# Mutating a nanobody against SH3 domain-binding glutamic acid-rich-like protein

Target, SH3 domain-binding glutamic acid-rich-like protein: MPIKVYYTSTASSSKLEGNQRKIDMILTAKKIEFEKLDVASSEENKKKMRELMGDDKAVAPQIFNDDQYCGNFEKFEEANESDTLKEFLKLE

Starting nanobody (both chains are numbered sequentially): QVQLVESGGGLVQAGGSLRLSCAASGFTGEINAFHWYRQAPGKEREWVAAISSKTGSTHYADSVKGRFTISRDNAKNTVYLQMNSLKPEDTAVYYCNVITYSSSSGYEQYWGQGTQVTVSA

Modelled complex:
Amino acid sequence: MPIKVYYTSTASSSKLEGNQRKIDMILTAKKIEFEKLDVASSEENKKKMRELMGDDKAVAPQIFNDDQYCGNFEKFEEANESDTLKEFLKLE
Amino acid sequence: QVQLVESGGGLVQAGGSLRLSCAASGFTGEINAFHWYRQAPGKEREWVAAISSKTGSTHYADSVKGRFTISRDNAKNTVYLQMNSLKPEDTAVYYCNVITYSSSSGYEQYWGQGTQVTVSA
């Protein structure tokens, strides 16, 4: 089951863009395969992310394992800092 | 106090049907989405189905599509999983999962205790 990172290519702040880059960098460094799904260029991606979360105002970034919701950036960072990232991603 | 209580599991022969229920109580706000997951002994937990509370849209894993139907009674905060044409590989503990949002804690997930489904050949 592939890891999916819903992100926005039109980030409204440098903090948001930095957080999205950090997700990419950490997953890449740990050799965890993932797919990036842009919610700015694809209404289908945005709609699916929001439907799975049940929140029509949800915003990127959001992390999933297939269609299973894992969490947002803050939860991702917390898991990485406590060395529990694979559990967070439902990979173990 | 938040509670998710699954029910409706049991032993059934292949080709049979079961209907699972998950009753949600103690939530102070609206539930954003319900999910069903399952876990067979020695395997990773597997996502099965989801329903959005606001739109009612449904999503299914490929392995259950066309056989399982997720539905919700919004008035009772209860979600159901109708499982038809059951196969031995559907044997698992089935878990209800709820996603909520609040401004104070953000997105939170809640899990039930699970209900056993056993499908005999």

All structures and outcomes here are model predictions, not experimental measurements.

## Round 1

What does S57A, in the binder's CDR2, do to the starting design?

Prediction: S57A is predicted to improve binding. The serine only grazes E51 on a target helix, whereas alanine rests against it. A methyl group may suit the hydrocarbon part of that glutamate better than a hydroxyl does. S57A is carried forward in the working design.

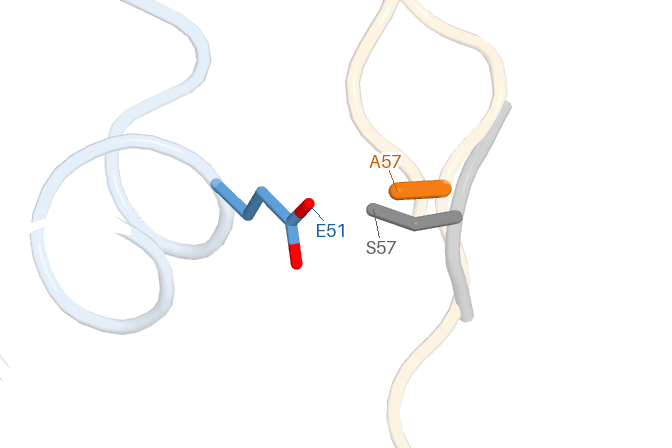
S57A beside target E51, with the old side chain gray, the new one orange and target residues blue. Only one of the repeated predictions is pictured each time, with dashes for its possible hydrogen bonds; some don't hold up in repeat predictions, and the text doesn't count them.

## Round 2

How does the working design respond to S102D in CDR3?

Prediction: The mutation is predicted to be tolerated, with little change either way. Neither serine nor aspartate makes lasting contact with the target, so the added charge probably has little to act on. The working design keeps S102.

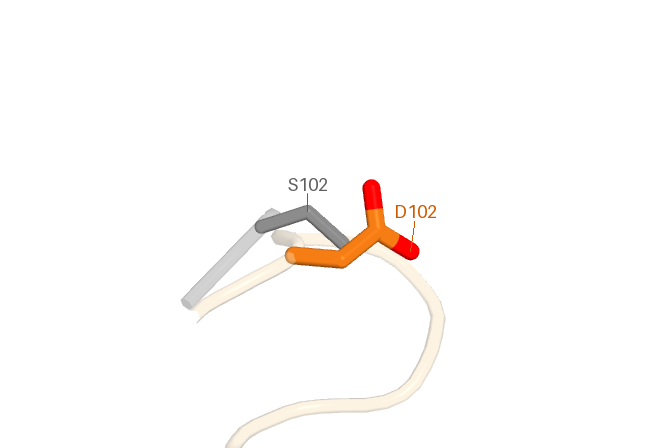
S102D, with no target residue near enough to be drawn.

## Round 3

What follows from Y107T in CDR3?

Prediction: Y107T is predicted to be severely damaging. The tyrosine lies against target M53, D55 and Y69 and hydrogen-bonds to D55. With threonine, the model finds no reliable binding arrangement. Threonine also has a hydroxyl, but it probably cannot reach as far or replace the ring's broad surface. Y107 stays.

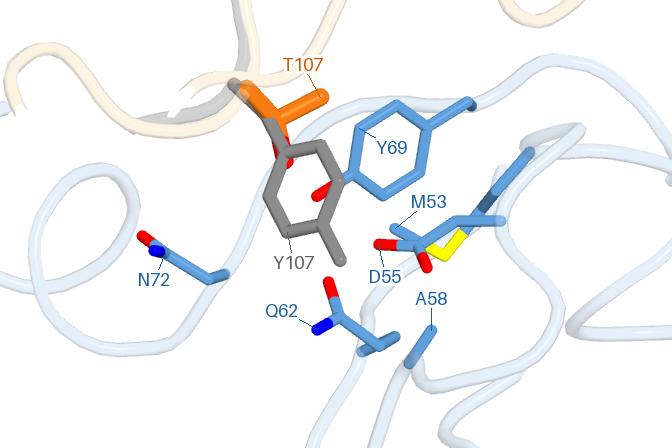
Y107T among target M53, D55, A58, Q62, Y69 and N72.

## Round 4

How does N32L in CDR1 affect the design?

Prediction: This variant is a better predicted binder. The asparagine touches G54 in a target loop and hydrogen-bonds to its backbone. Leucine gives up the bond but keeps the contact. Glycine leaves the backbone exposed, and covering it with a nonpolar side chain may be worth more than the bond. N32L joins the working design.

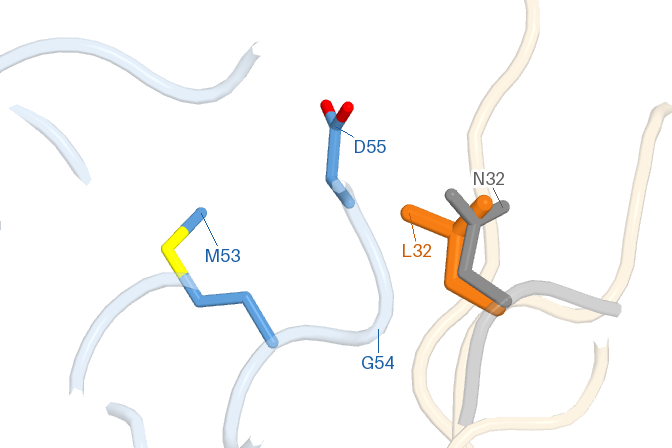
N32L near target M53, G54 and D55.

## Round 5

What happens with I99P+S105H, both in CDR3?

Prediction: The pair makes binding far less likely, by the model. Binder I99 sits against Y69 on a target strand, while S105 has no regular partner. The variant cannot be placed on the target with confidence. Proline could remove the contact with Y69 and distort the loop's base, but the two mutations' effects cannot be separated. Neither is kept.

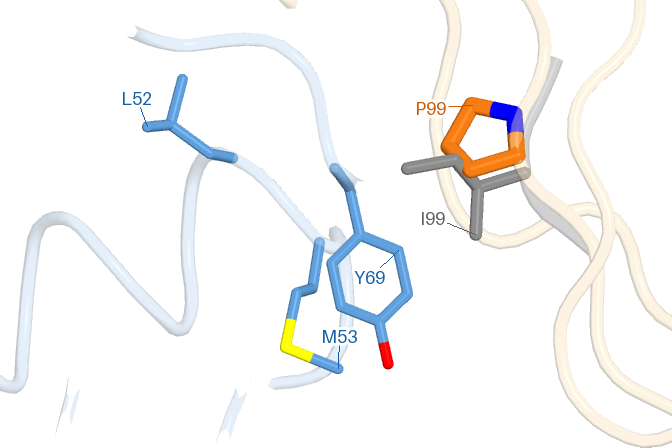
I99P near target L52, M53 and Y69.

## Round 6

What is the effect of H35A in CDR1?

Prediction: H35A is predicted to impair binding greatly. The histidine presses against target L52 and hydrogen-bonds to its backbone. Alanine makes no persistent contact, and binder H59 also loses touch with target K48. Removing the ring seems to take away both a close fit and a polar anchor. H35 is retained.

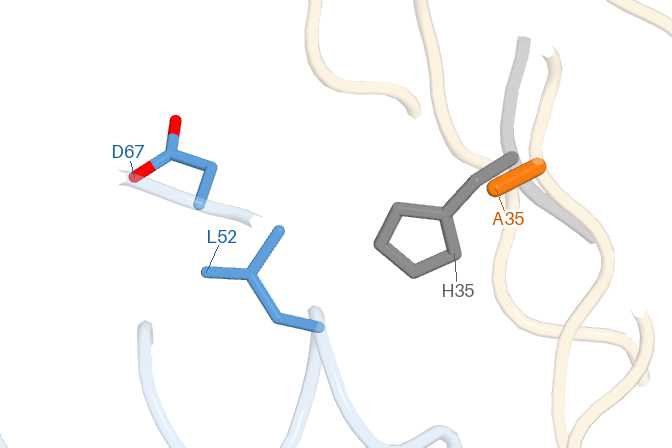
H35A with target L52 and D67.

## Round 7

How does the CDR3 combination Y107L+Q109Y fare?

Prediction: It is a much poorer predicted binder. In the working design, Y107 contacts target M53 and hydrogen-bonds to D55, while Q109 hydrogen-bonds to the backbone of target Y69 and C70. The variant has no dependable modelled position. Leucine cannot bond to D55, and tyrosine is unlikely to reproduce the glutamine's geometry, so either change could be responsible. Both are dropped.

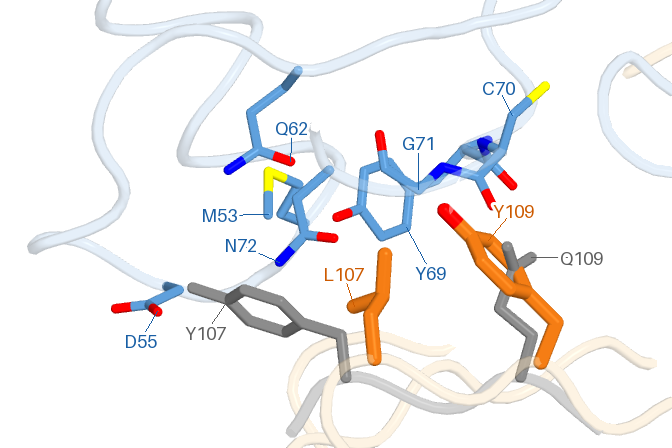
Y107L+Q109Y laid onto the earlier design's pose, with target M53, D55, Q62, Y69, C70, G71 and N72.

## Round 8

What comes of L32F+A33L in CDR1?

Prediction: Together they are predicted to be highly damaging. Binder L32 covers target G54, and A33 just brushes target L52, M53 and G54. With both enlarged, the model settles on no convincing complex. Crowding against this stretch of the target is plausible, though neither mutation can be singled out. The working design is unchanged.

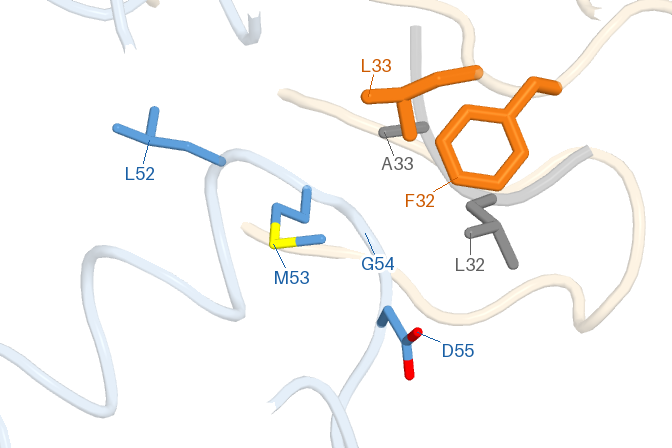
L32F+A33L beside target L52, M53, G54 and D55.

## Round 9

How does I99T in CDR3 compare with the working design?

Prediction: By the model, this variant is far less likely to bind. Isoleucine lies against target Y69, and with threonine the binder's placement becomes uncertain. Threonine keeps the branched shape but is smaller and more polar, which suggests that branching alone is not enough. I99 stays.

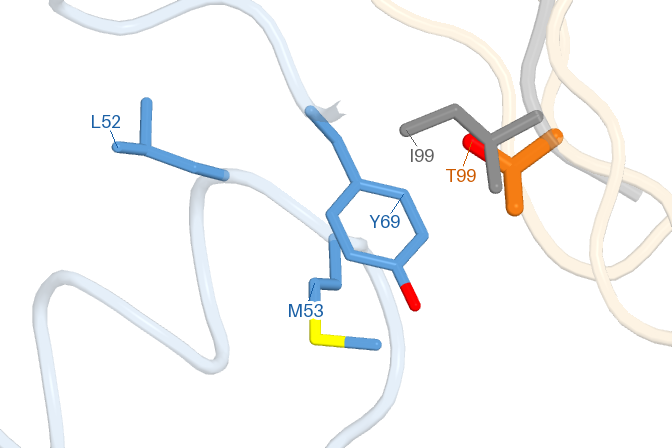
I99T near target L52, M53 and Y69.

## Round 10

What does I99S do at the same position?

Prediction: A large impairment of binding is predicted. No trustworthy complex emerges once serine replaces the isoleucine next to target Y69. Like threonine, serine puts a hydroxyl where the aromatic ring probably favors a hydrocarbon surface. The mutation is discarded.

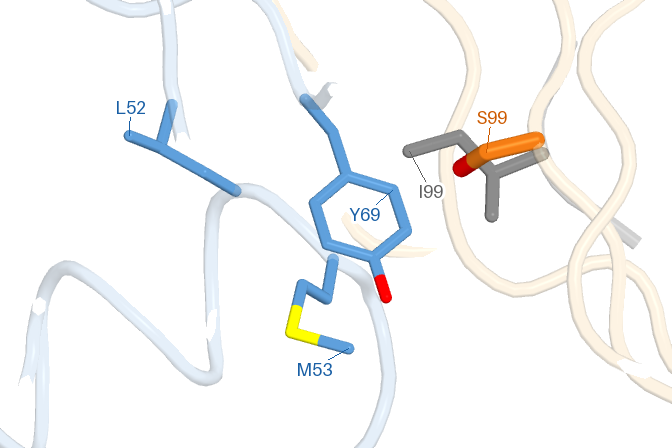
I99S laid onto the earlier design's pose, with target L52, M53 and Y69.

## Round 11

What is the result of S52Q in CDR2?

Prediction: S52Q gives a far poorer predicted binder. The serine only skims target E51 and G54, yet with glutamine the model cannot position the binder reliably. Such light contacts do not explain the loss, but there may be no room for a longer side chain. Binder S52 remains.

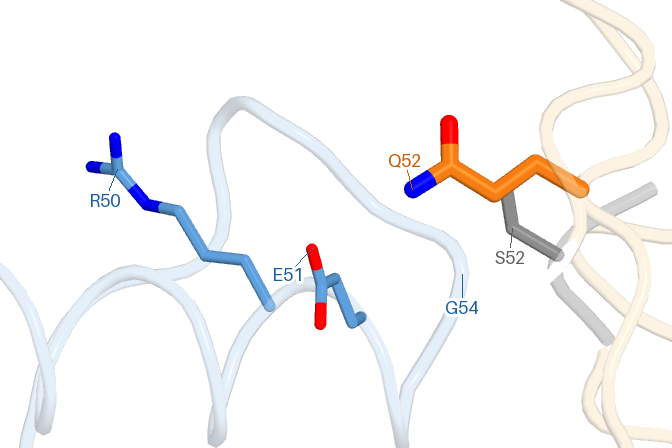
S52Q near target R50, E51 and G54.

## Round 12

How does A33I in CDR1 change things?

Prediction: A33I is predicted to impair binding, though not drastically. Isoleucine makes firmer contact with target M53 and G54 than alanine does, and binder Y37 gains a hydrogen bond to the backbone of target D67. However, binder A57 and H59 lose their hold on target E51, and H59 also leaves target K48. The extra bulk appears to shift CDR2 away from the helix. A33 is kept.

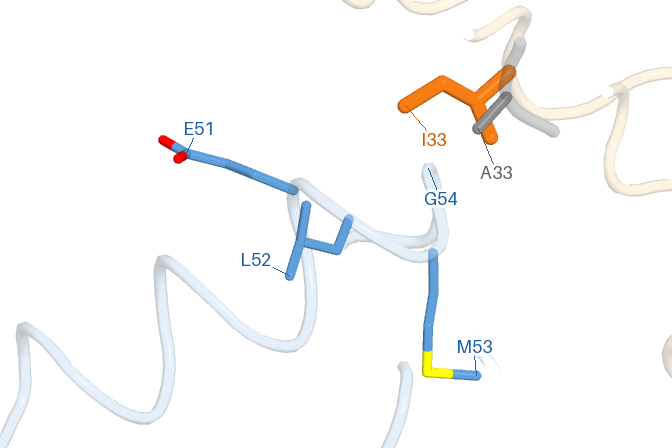
A33I beside target E51, L52, M53 and G54.

## Round 13

What happens with I99G in CDR3?

Prediction: The model predicts severe damage to binding. Glycine leaves no side chain to meet target Y69, and no credible binding arrangement is found. It may also loosen the loop, but the simplest reading of all the variants here is that isoleucine's nonpolar bulk matters. I99 stays in place.

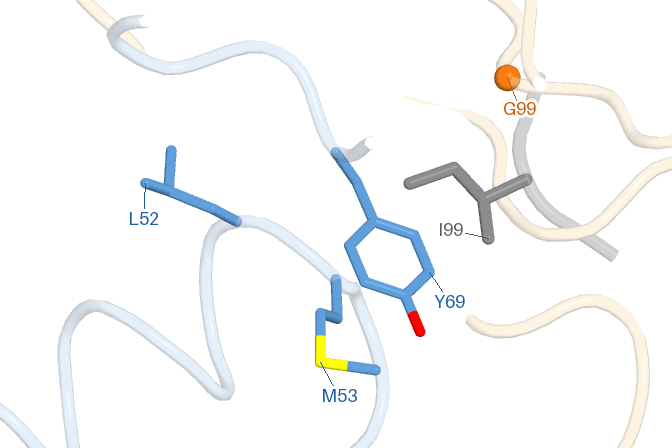
I99G near target L52, M53 and Y69.

## Round 14

What does S53F+S102D, spanning CDR2 and CDR3, do?

Prediction: The combination is predicted to be advantageous. Neither position contacts the target consistently, before or after. Elsewhere, binder K54 gains a salt bridge with target D56, while binder H59 loses contact with target K48. The effect seems indirect, perhaps through a repositioned CDR2. S102D alone made little difference to an earlier design, which hints at S53F, but that mutation is not tested alone. Both enter the working design.

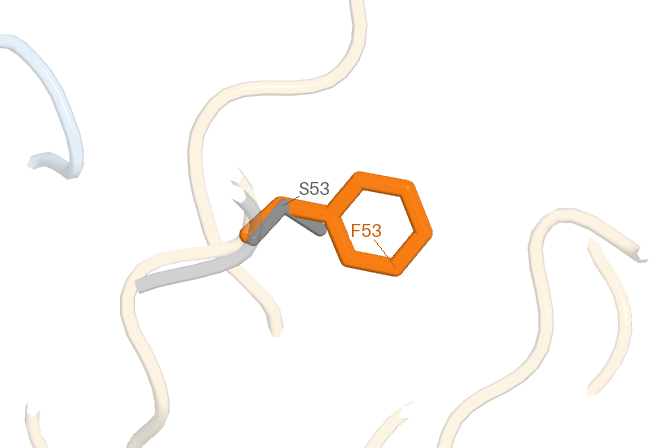
S53F, with no target residue close enough to be shown.

## Round 15

How does the working design respond to Y107V in CDR3?

Prediction: Binding becomes much less likely, by the model. Valine loses the tyrosine's contacts with target M53 and D55, including the hydrogen bond, and only grazes target Y69 and K75. Binder H59 gains contact with target E51, but the salt bridge from binder K54 to target D56 disappears. Valine is probably too short and lacks the needed polar tip. Y107 is retained.

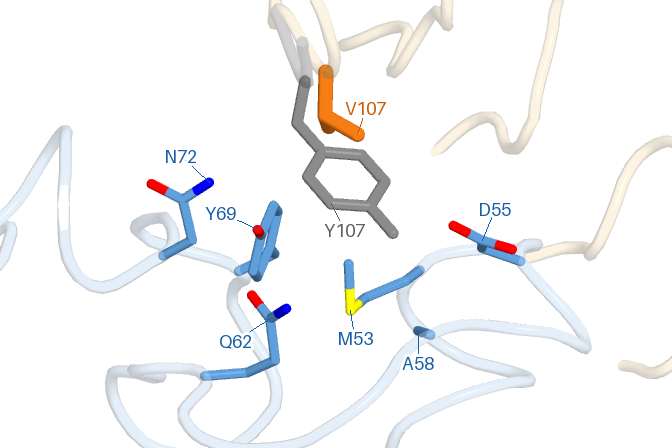
Y107V among target M53, D55, A58, Q62, Y69 and N72.

## Round 16

What follows from S52Y+A57R, both in CDR2?

Prediction: This pair is predicted to impair binding severely. Binder S52 lightly touches target E51 and G54, and A57 rests on E51. Arginine could in principle pair with that glutamate, but the variant has no reliable modelled placement. Crowding would fit the S52Q result, although the blame cannot be divided between these mutations. Neither is carried forward.

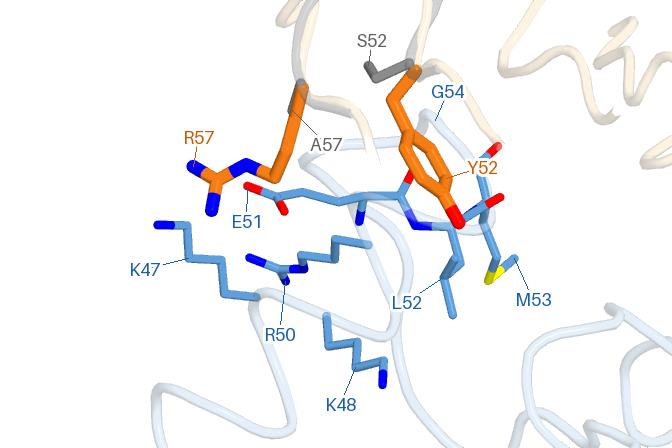
S52Y+A57R laid onto the earlier design's pose, with target K47, K48, R50, E51, L52, M53 and G54.

## Round 17

What is the effect of Y107F in CDR3?

Prediction: The variant is a much poorer predicted binder. Phenylalanine still lies against target M53 but loses both the contact and the hydrogen bond with target D55. New contacts from binder H59 to target K48 and E51, and from binder W111 to target Q68, do not compensate. Since only the hydroxyl is removed, its bond to D55 appears central. The tyrosine stays.

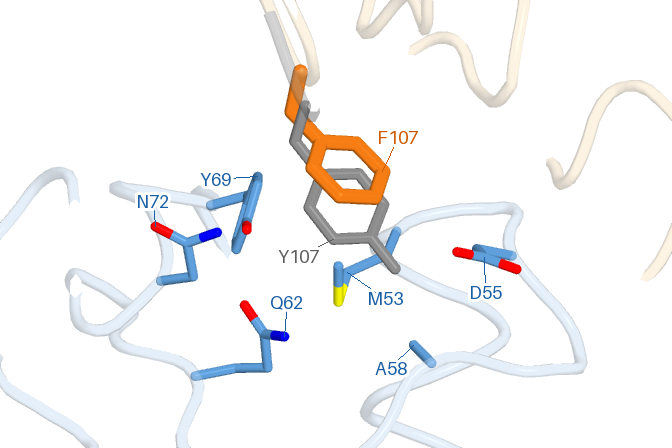
Y107F among target M53, D55, A58, Q62, Y69 and N72.

## Round 18

How does H35F in CDR1 fare?

Prediction: H35F is predicted to be very damaging, and the model offers no dependable complex. Phenylalanine keeps a ring but is larger and cannot make histidine's hydrogen bond to the backbone of target L52. Taken with H35A, this suggests that the site needs a compact ring that can hydrogen-bond. H35 is kept.

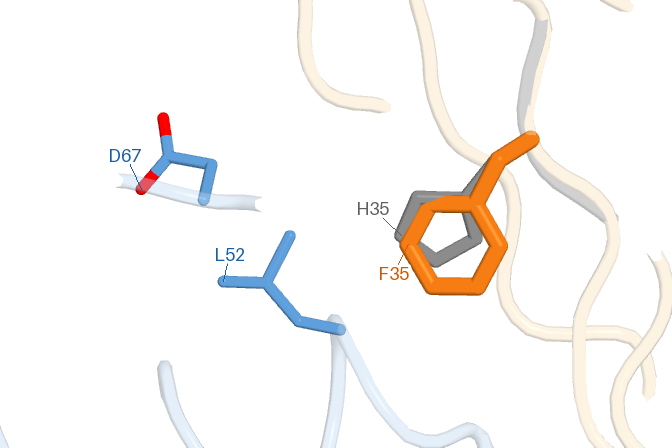
H35F laid onto the earlier design's pose, with target L52 and D67.

## The final design

The best design overall comes from round 14 and carries N32L+S53F+S57A+S102D. It is a far better predicted binder than the starting nanobody, and its interface is modelled with confidence.

Final sequence: QVQLVESGGGLVQAGGSLRLSCAASGFTGEILAFHWYRQAPGKEREWVAAISFKTGATHYADSVKGRFTISRDNAKNTVYLQMNSLKPEDTAVYYCNVITYDSSSGYEQYWGQGTQVTVSA

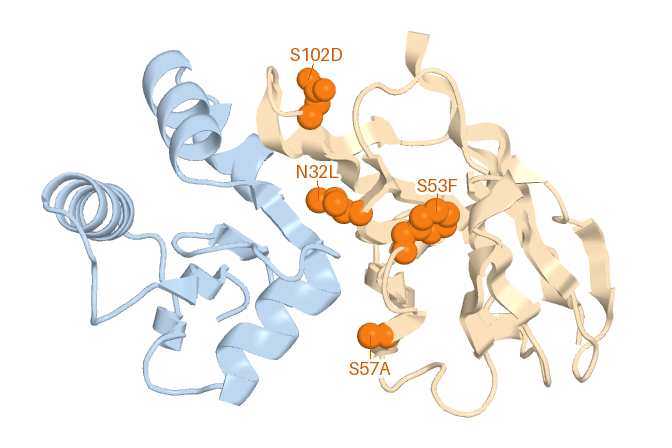
The whole final complex, with the target pale blue, the binder pale orange and side chains that differ from the start as orange spheres.

## What this target wants from a binder

The predictions favor keeping the binder residues that appear to carry the interface. Position 107 needs tyrosine, with its ring against target M53 and its hydroxyl bonded to D55. Position 35 needs histidine, which meets target L52 and bonds to its backbone. Position 99 needs a substantial nonpolar side chain, here isoleucine, against target Y69.

Around this core, the model prefers leucine at binder position 32 over target G54 and alanine at binder position 57 against target E51. Binder F53 and D102 are favored as a pair, without direct target contact.

Other modelled contacts are not tested individually. Binder Q109 bonds to the backbone of target Y69 and C70, and binder H59 bonds to target E51. Framework Y37 and W47 rest on target Q68 and D67, respectively. Salt bridges join binder K54 to target D56 and binder E108 to target K75.

The predictions argue against enlarging binder A33 or S52, shrinking I99 or making it polar, and removing the hydrogen-bonding groups of H35 or Y107.